Side-chain changes in a minibinder against CmtR

CmtR is a metal-sensing transcriptional regulator of the helix-turn-helix family. The site considered here joins a largely helical stretch near the start of its chain to a later helix and the loops that follow it, and it mixes nonpolar and charged side chains. The binder is a helical miniprotein of 66 residues.

Target sequence: MLTCDVRESALARLGRALADPTRCRILVALLDGVCYPGQLASHLGLTRSNVSNHLSCLRGCGLVVASYEGRQVRYALADSHLARALSELVQVVLAVDTGQPCGGEQTTFGDKDDVPASR

Starting binder: SEQRQRQLEAIIARLLARLLYAREKARETGDQEQLERDVAGAFAQFADDLERHIEEGRREAAAQQQ

Predicted structure:
Amino acid sequence: MLTCDVRESALARLGRALADPTRCRILVALLDGVCYPGQLASHLGLTRSNVSNHLSCLRGCGLVVASYEGRQVRYALADSHLARALSELVQVVLAVDTGQPCGGEQTTFGDKDDVPASR
Amino acid sequence: SEQRQRQLEAIIARLLARLLYAREKARETGDQEQLERDVAGAFAQFADDLERHIEEGRREAAAQQQ
């Protein structure tokens, strides 16, 4: 089949994943480095079972990956380009409440402190 | 193929228009919960539009194989 179909299918899966406010909140929390289901549940005010169901969906769509760390399962965004794309989308919607119509740096450190350090 | 490219561009343009409208509405109302619902709705429409676009391409490809 055509390579365009593969790329369009990936965009459709991303759109489907973002079509739920709870999944959006989970994806943003993952972007911020919250990587364990219990922490996600606590951070977002959700049940552990609800978080697990959404993470399973996101993994099935190819948007997150799971790693086993002993008895814990760590989740992360599947790709750094996905993380960058989500960061840009957040700027589009967050600018409404900050009084900053254009996205600007919110922190004096680099983006890498927000993305890679928390393992 | 140019028709398919135009269709994809229209789908993306509708997504952007809905996101910007949701942002502007939230500026006026201050309703963060509604913003979250509107954003999710915009992506639902985007996914629906893309699914339809993909299905049309598959049917075109299948017709060429006959």

Every structure and binding effect described here is computed, not measured. Each variant is built on the best design so far, called the parent sequence, and compared with it. All changes are to binder residues.

The first variant is R4N+A47G+H53N. R4, in the binder's first helix, grazes target E8. In the second helix, A47 rests on target G15 and R16, and H53 hydrogen-bonds to target E8. The calculation strongly disfavors the variant and finds no reliable bound arrangement. Weakening the polar partners of E8 while removing a packing methyl group may be too much at once, but the effects cannot be separated.

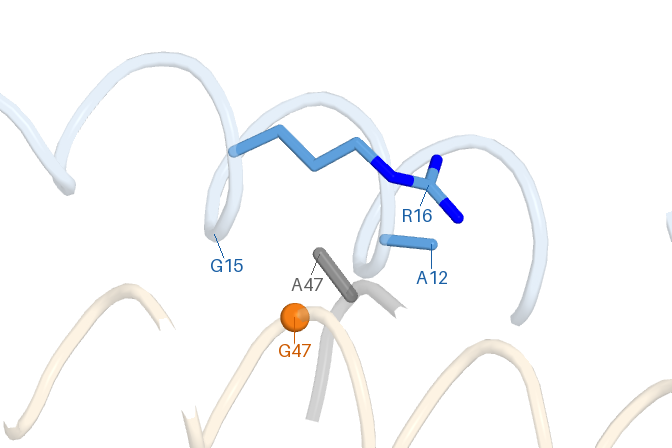
A47G beside target A12, G15 and R16, with the old side chain in gray, the new one in orange and target residues in blue. These views use one predicted model apiece and draw its polar contacts as dashes; only those that persist from model to model count as bonds in the text.

A40N alters a second-helix alanine that sits against target A19, D20 and P21. Predicted affinity is essentially unchanged, and the parent stays. The asparagine hydrogen-bonds to the backbone of target L18 and keeps A19 and P21, but no longer packs against D20. The new bond may only repay the cost of taking a polar amide out of water.

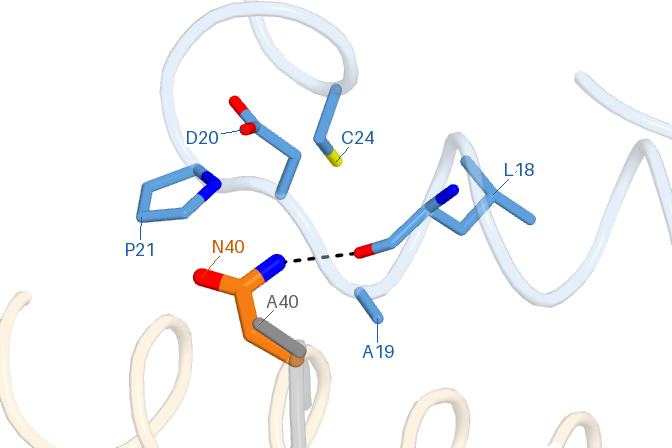
A40N with target L18, A19, D20, P21 and C24.

One turn along, A44G removes a methyl group that only brushes target R16 and A19. The modelled interaction gets stronger, and this becomes the parent sequence. The glycine lies lightly against target G15, R16 and A19, while binder L50 gains target E8 and binder F43 loses target A19. Glycine usually destabilizes a helix, but here it may let the two proteins settle together more comfortably.

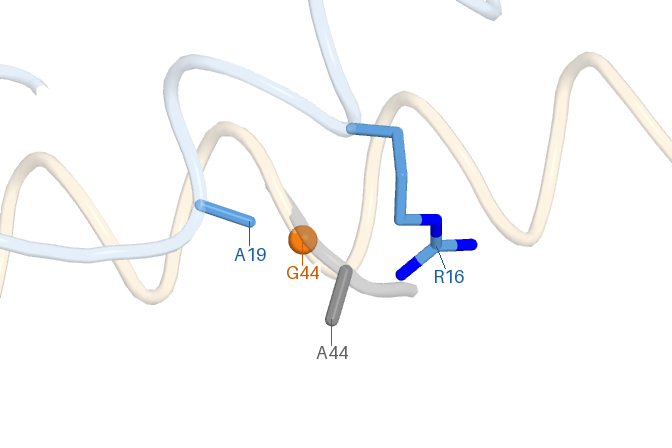
A44G beside target R16 and A19.

L8T+V39Y changes a first-helix leucine in marginal contact with target E8 and a second-helix valine that packs against target V93. This pair is heavily disfavored by the calculation, with no dependable complex to inspect. Tyrosine may be too large for the valine's space, and threonine is a poorer helix former than leucine. Either could be responsible.

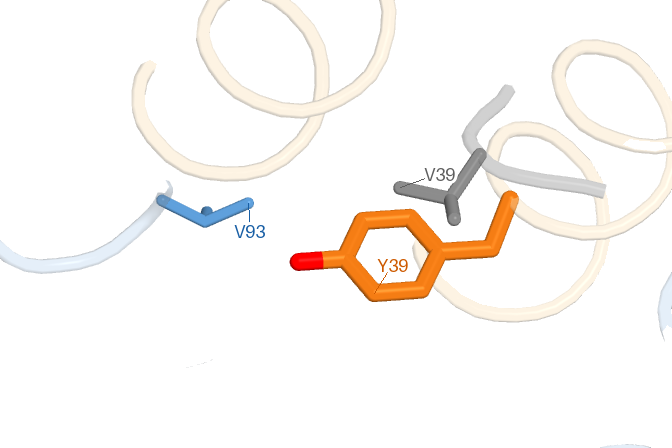
V39Y next to target V93.

In L50V+H53L, the original leucine lies across target E8, L11 and A12, and the histidine only skims E8 in this parent. Predicted affinity is lower. The valine keeps E8 and A12 but falls short of L11, and the new leucine remains at the fringe of E8. A nonpolar residue at 53 cannot hydrogen-bond to the glutamate, which is a possible cause, though neither change is tested alone.

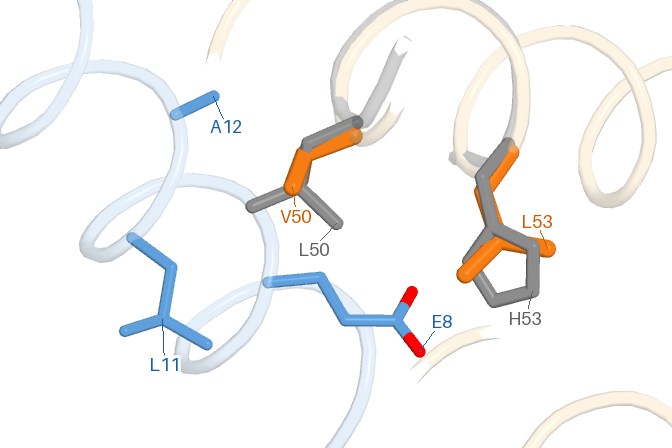
L50V and H53L with target E8, L11 and A12.

A40N returns, now alongside G44, again replacing an alanine that touches target A19, D20 and P21. The calculation rates it about level with the parent, and it is not kept. The bond to the target L18 backbone reappears and binder F43 regains target A19, but binder E36 leaves target R25. These shifts may roughly cancel.

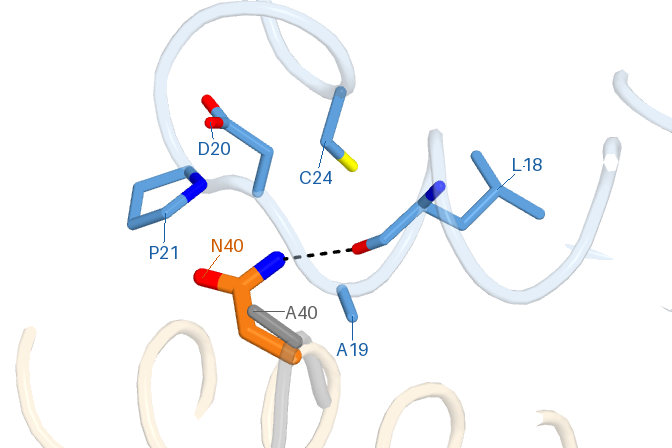
A40N among target L18, A19, D20, P21 and C24.

E36S shortens a second-helix glutamate that lies against target R25. The modelled interaction gets weaker. Serine makes only a glancing contact with target P21, and binder L50 loses target E8. The glutamate's negative charge probably suits the nearby arginine even without close contact, since the previous variant loses that contact at no evident cost.

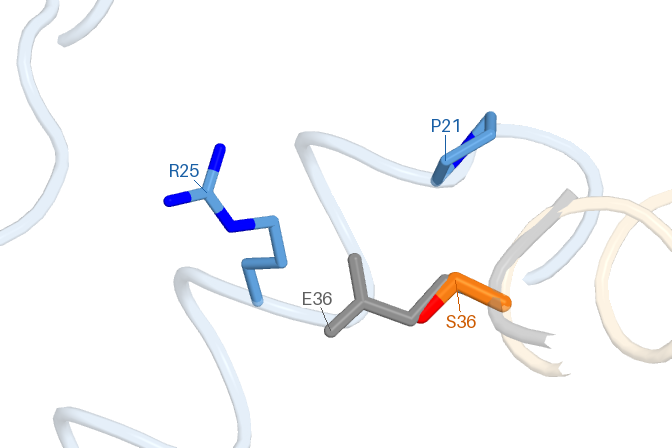
E36S near target P21 and R25.

F43M+F46M replaces two rings in the middle of the second helix. F43 packs against target G15, L18 and L89, and F46 against target L11. Predicted affinity drops sharply, and the binder can no longer be placed with confidence. Flexible methionines may cover this nonpolar surface less well than broad, rigid rings, although the loss cannot be assigned to one position.

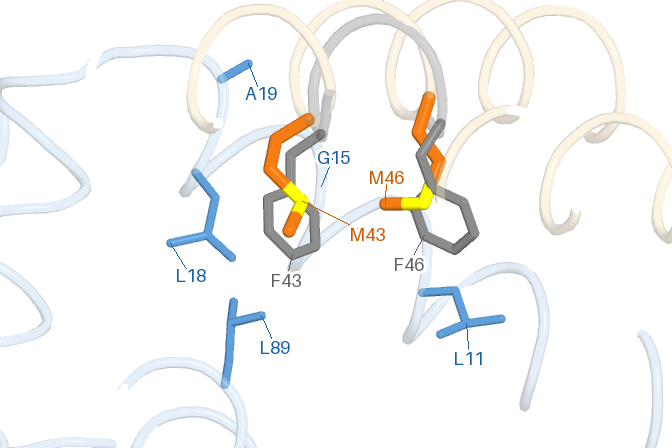
F43M and F46M with target L11, G15, L18, A19 and L89.

L8K+F43I combines a change at the leucine that grazes target E8 with another at the ring resting on target G15, L18 and L89. The calculation disfavors it by a wide margin and yields no trustworthy pose. Isoleucine is nonpolar but shorter and branched near the backbone, so it may not fill the ring's space. The charge added at binder position 8 could also contribute.

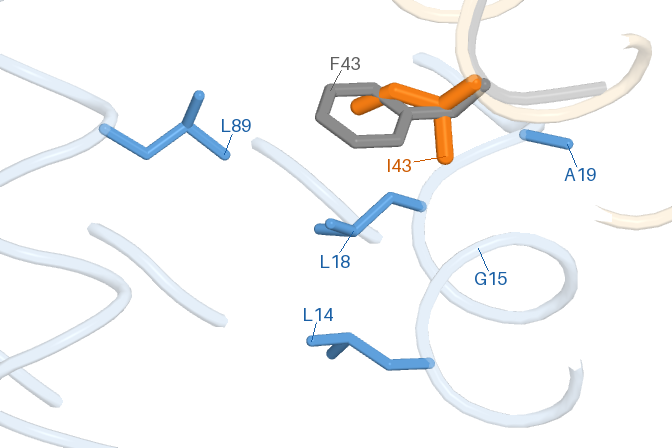
F43I laid onto the parent's pose, with target L14, G15, L18, A19 and L89.

L35H+A40N+L50V spans the second helix. L35 lightly touches target V93 and L94, A40 meets target A19, D20 and P21, and L50 covers target E8, L11 and A12. Predicted affinity is higher, and all three changes enter the parent sequence. H35 hydrogen-bonds to the backbone of target V93 and N40 to that of target L18, while V50 keeps target E8 and A12. Elsewhere, binder R27 forms a salt bridge with target D97, binder F43 regains target A19, binder H53 bonds to target E8, and binder E36 loses target R25.

Since A40N is neutral alone and L50V earlier belongs to a disfavored pair, the new backbone bond from H35 is a plausible source of the gain. No variant isolates it, however, and the changes may work together.

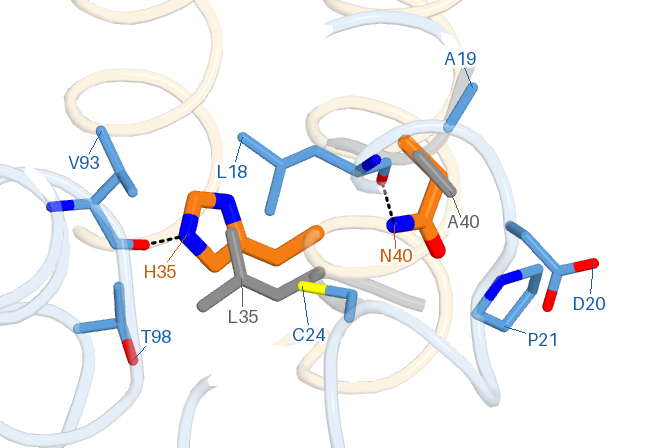
A40N and L35H with target L18, A19, D20, P21, C24, V93 and T98.

Y21E+Q32Y changes one residue in each helix, neither in steady contact with the target. The variant is favored by the calculation and becomes the parent sequence. E21 still makes no lasting contact, but Y32 packs against target A95 and K112. Binder E36 now forms a salt bridge with target R25, while binder R27 loses its bridge to target D97. The tyrosine probably extends the interface onto the loops, where a ring suits both a methyl group and a lysine's hydrocarbon stem, though E21 may help indirectly.

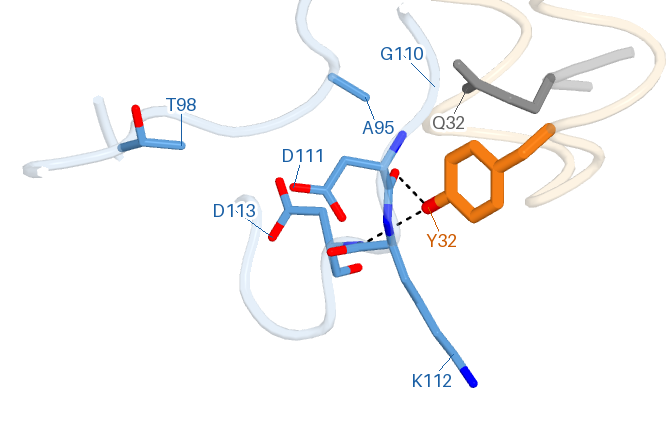
Q32Y with target A95, T98, G110, D111, K112 and D113.

L19W enlarges a first-helix leucine that packs against target V92 and V93. The modelled interaction gets much weaker, and no credible bound structure emerges. As this is the only change, the substitution itself is responsible. The likely reason is that the bulky indole cannot fit where leucine meets the valines.

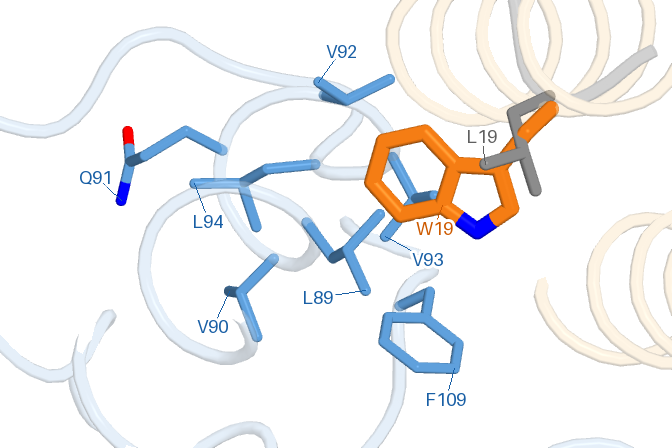
L19W laid onto the parent's pose, with target L89 through L94 and F109.

H53W puts a larger ring in place of the histidine that hydrogen-bonds to target E8. Here predicted affinity falls. Tryptophan packs against E8 without the hydrogen bond, while binder F46 loses target L11 and binder V50 loses target E8. A compact polar ring seems to suit this spot better than a large one that may displace its neighbors.

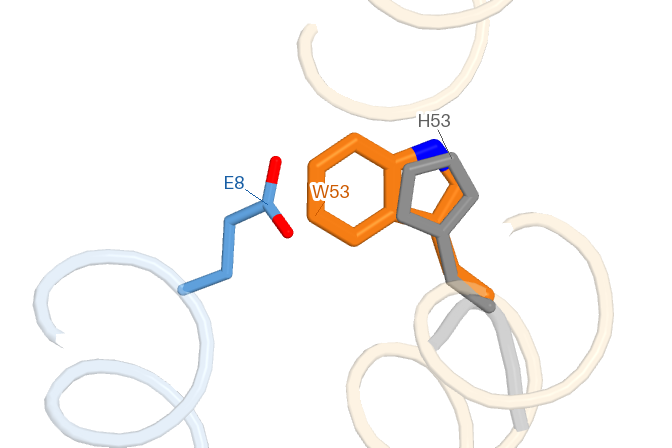
H53W beside target E8.

R27K+F43T involves both helices. R27 packs against target A95 and hydrogen-bonds to its backbone, and F43 contacts target G15, L18, A19 and L89. The calculation strongly disfavors the pair and cannot settle on a bound position. Small, polar threonine probably leaves the nonpolar patch poorly covered. Every replacement of F43 accompanies a large predicted loss, though always with a second change.

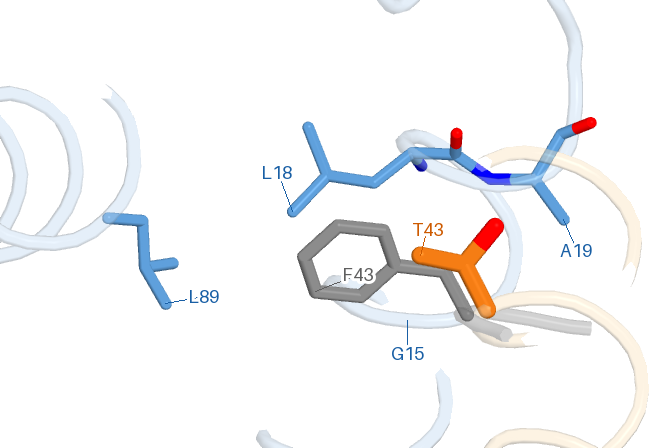
F43T laid onto the parent's pose, with target G15, L18, A19 and L89.

V39L+I54L swaps two branched residues for leucine, one against target V93 and the other against target E8 and S9. The modelled interaction weakens. Both leucines keep those partners and reach further, L39 to target F109 and L54 to target D5, but binder L19 loses target V92 and binder H53 loses its bond to target E8. The added reach appears to come at the expense of better-placed contacts.

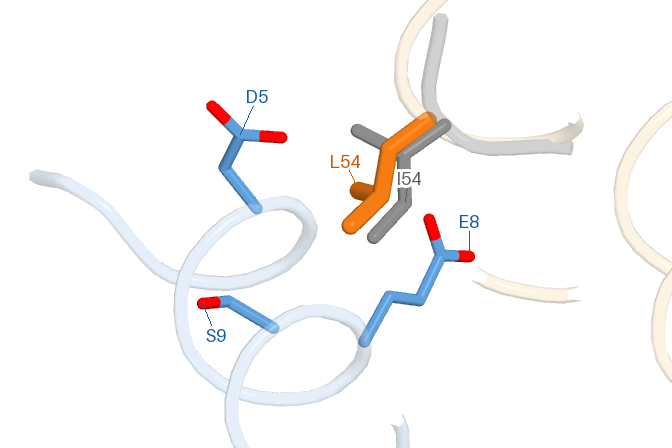
I54L with target D5, E8 and S9.

R27K+N40S+I54L changes the arginine bonded to the target A95 backbone, the asparagine bonded to the target L18 backbone, and the isoleucine on target E8 and S9. Predicted affinity is far lower. K27 still packs against target A95 and S40 against target A19, but both backbone bonds are gone. L54 again reaches target D5, and binder E36 gains target P21. Losing the bonds together may explain the drop, but I54L also appears in the previous disfavored pair and could share the blame.

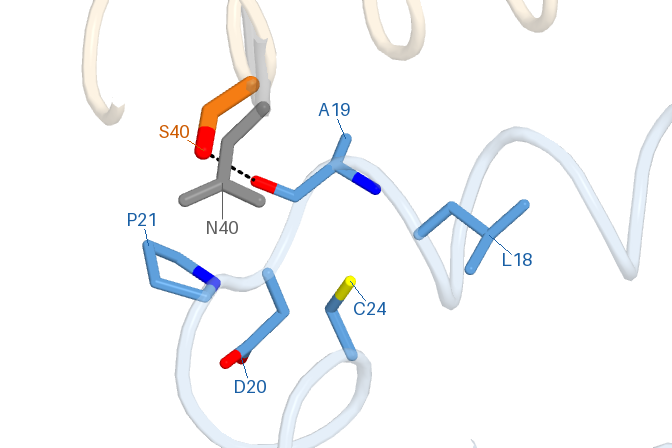
N40S with target L18, A19, D20, P21 and C24.

The best design is therefore the one reached with Y21E+Q32Y, carrying Y21E+Q32Y+L35H+A40N+A44G+L50V relative to the start. Its predicted affinity is far higher than the starting binder's, and its interface is modelled with confidence.

Final binder: SEQRQRQLEAIIARLLARLLEAREKARETGDYEQHERDVNGAFGQFADDVERHIEEGRREAAAQQQ

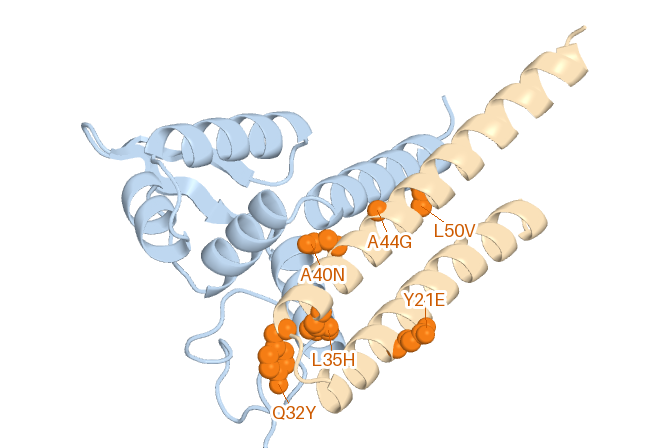
The whole final complex, with the target in pale blue, the binder in pale orange and side chains that differ from the start as orange spheres.

The predictions favor a closely fitted nonpolar center. Binder F43 and F46 lay aromatic rings over target L11, G15, L18, A19 and L89, while binder L19 and V39 bring modest aliphatic side chains to target V92 and V93. Small residues suit the face over target G15 and R16, with glycine favored at binder 44 and alanine retained at 47.

Around that center, the favored design offers hydrogen-bonding groups to the target backbone: binder R23 to V92, R27 to A95, H35 to V93 and N40 to L18, the last being neutral when added alone. Binder Y32 covers target A95 and K112. Binder E36 complements target R25, and binder R4 and H53 meet target E8, with V50 and I54 packed alongside. Binder D48 and E51 pair with target R16, although they, like R23, are never varied.

The calculations argue most directly against tryptophan at binder 19 or 53 and serine at 36. Less certainly, because the changes come in groups, they discourage replacing F43, enlarging V39, or making the swaps R27K and I54L. Additional contacts alone do not ensure a stronger modelled interaction with this target.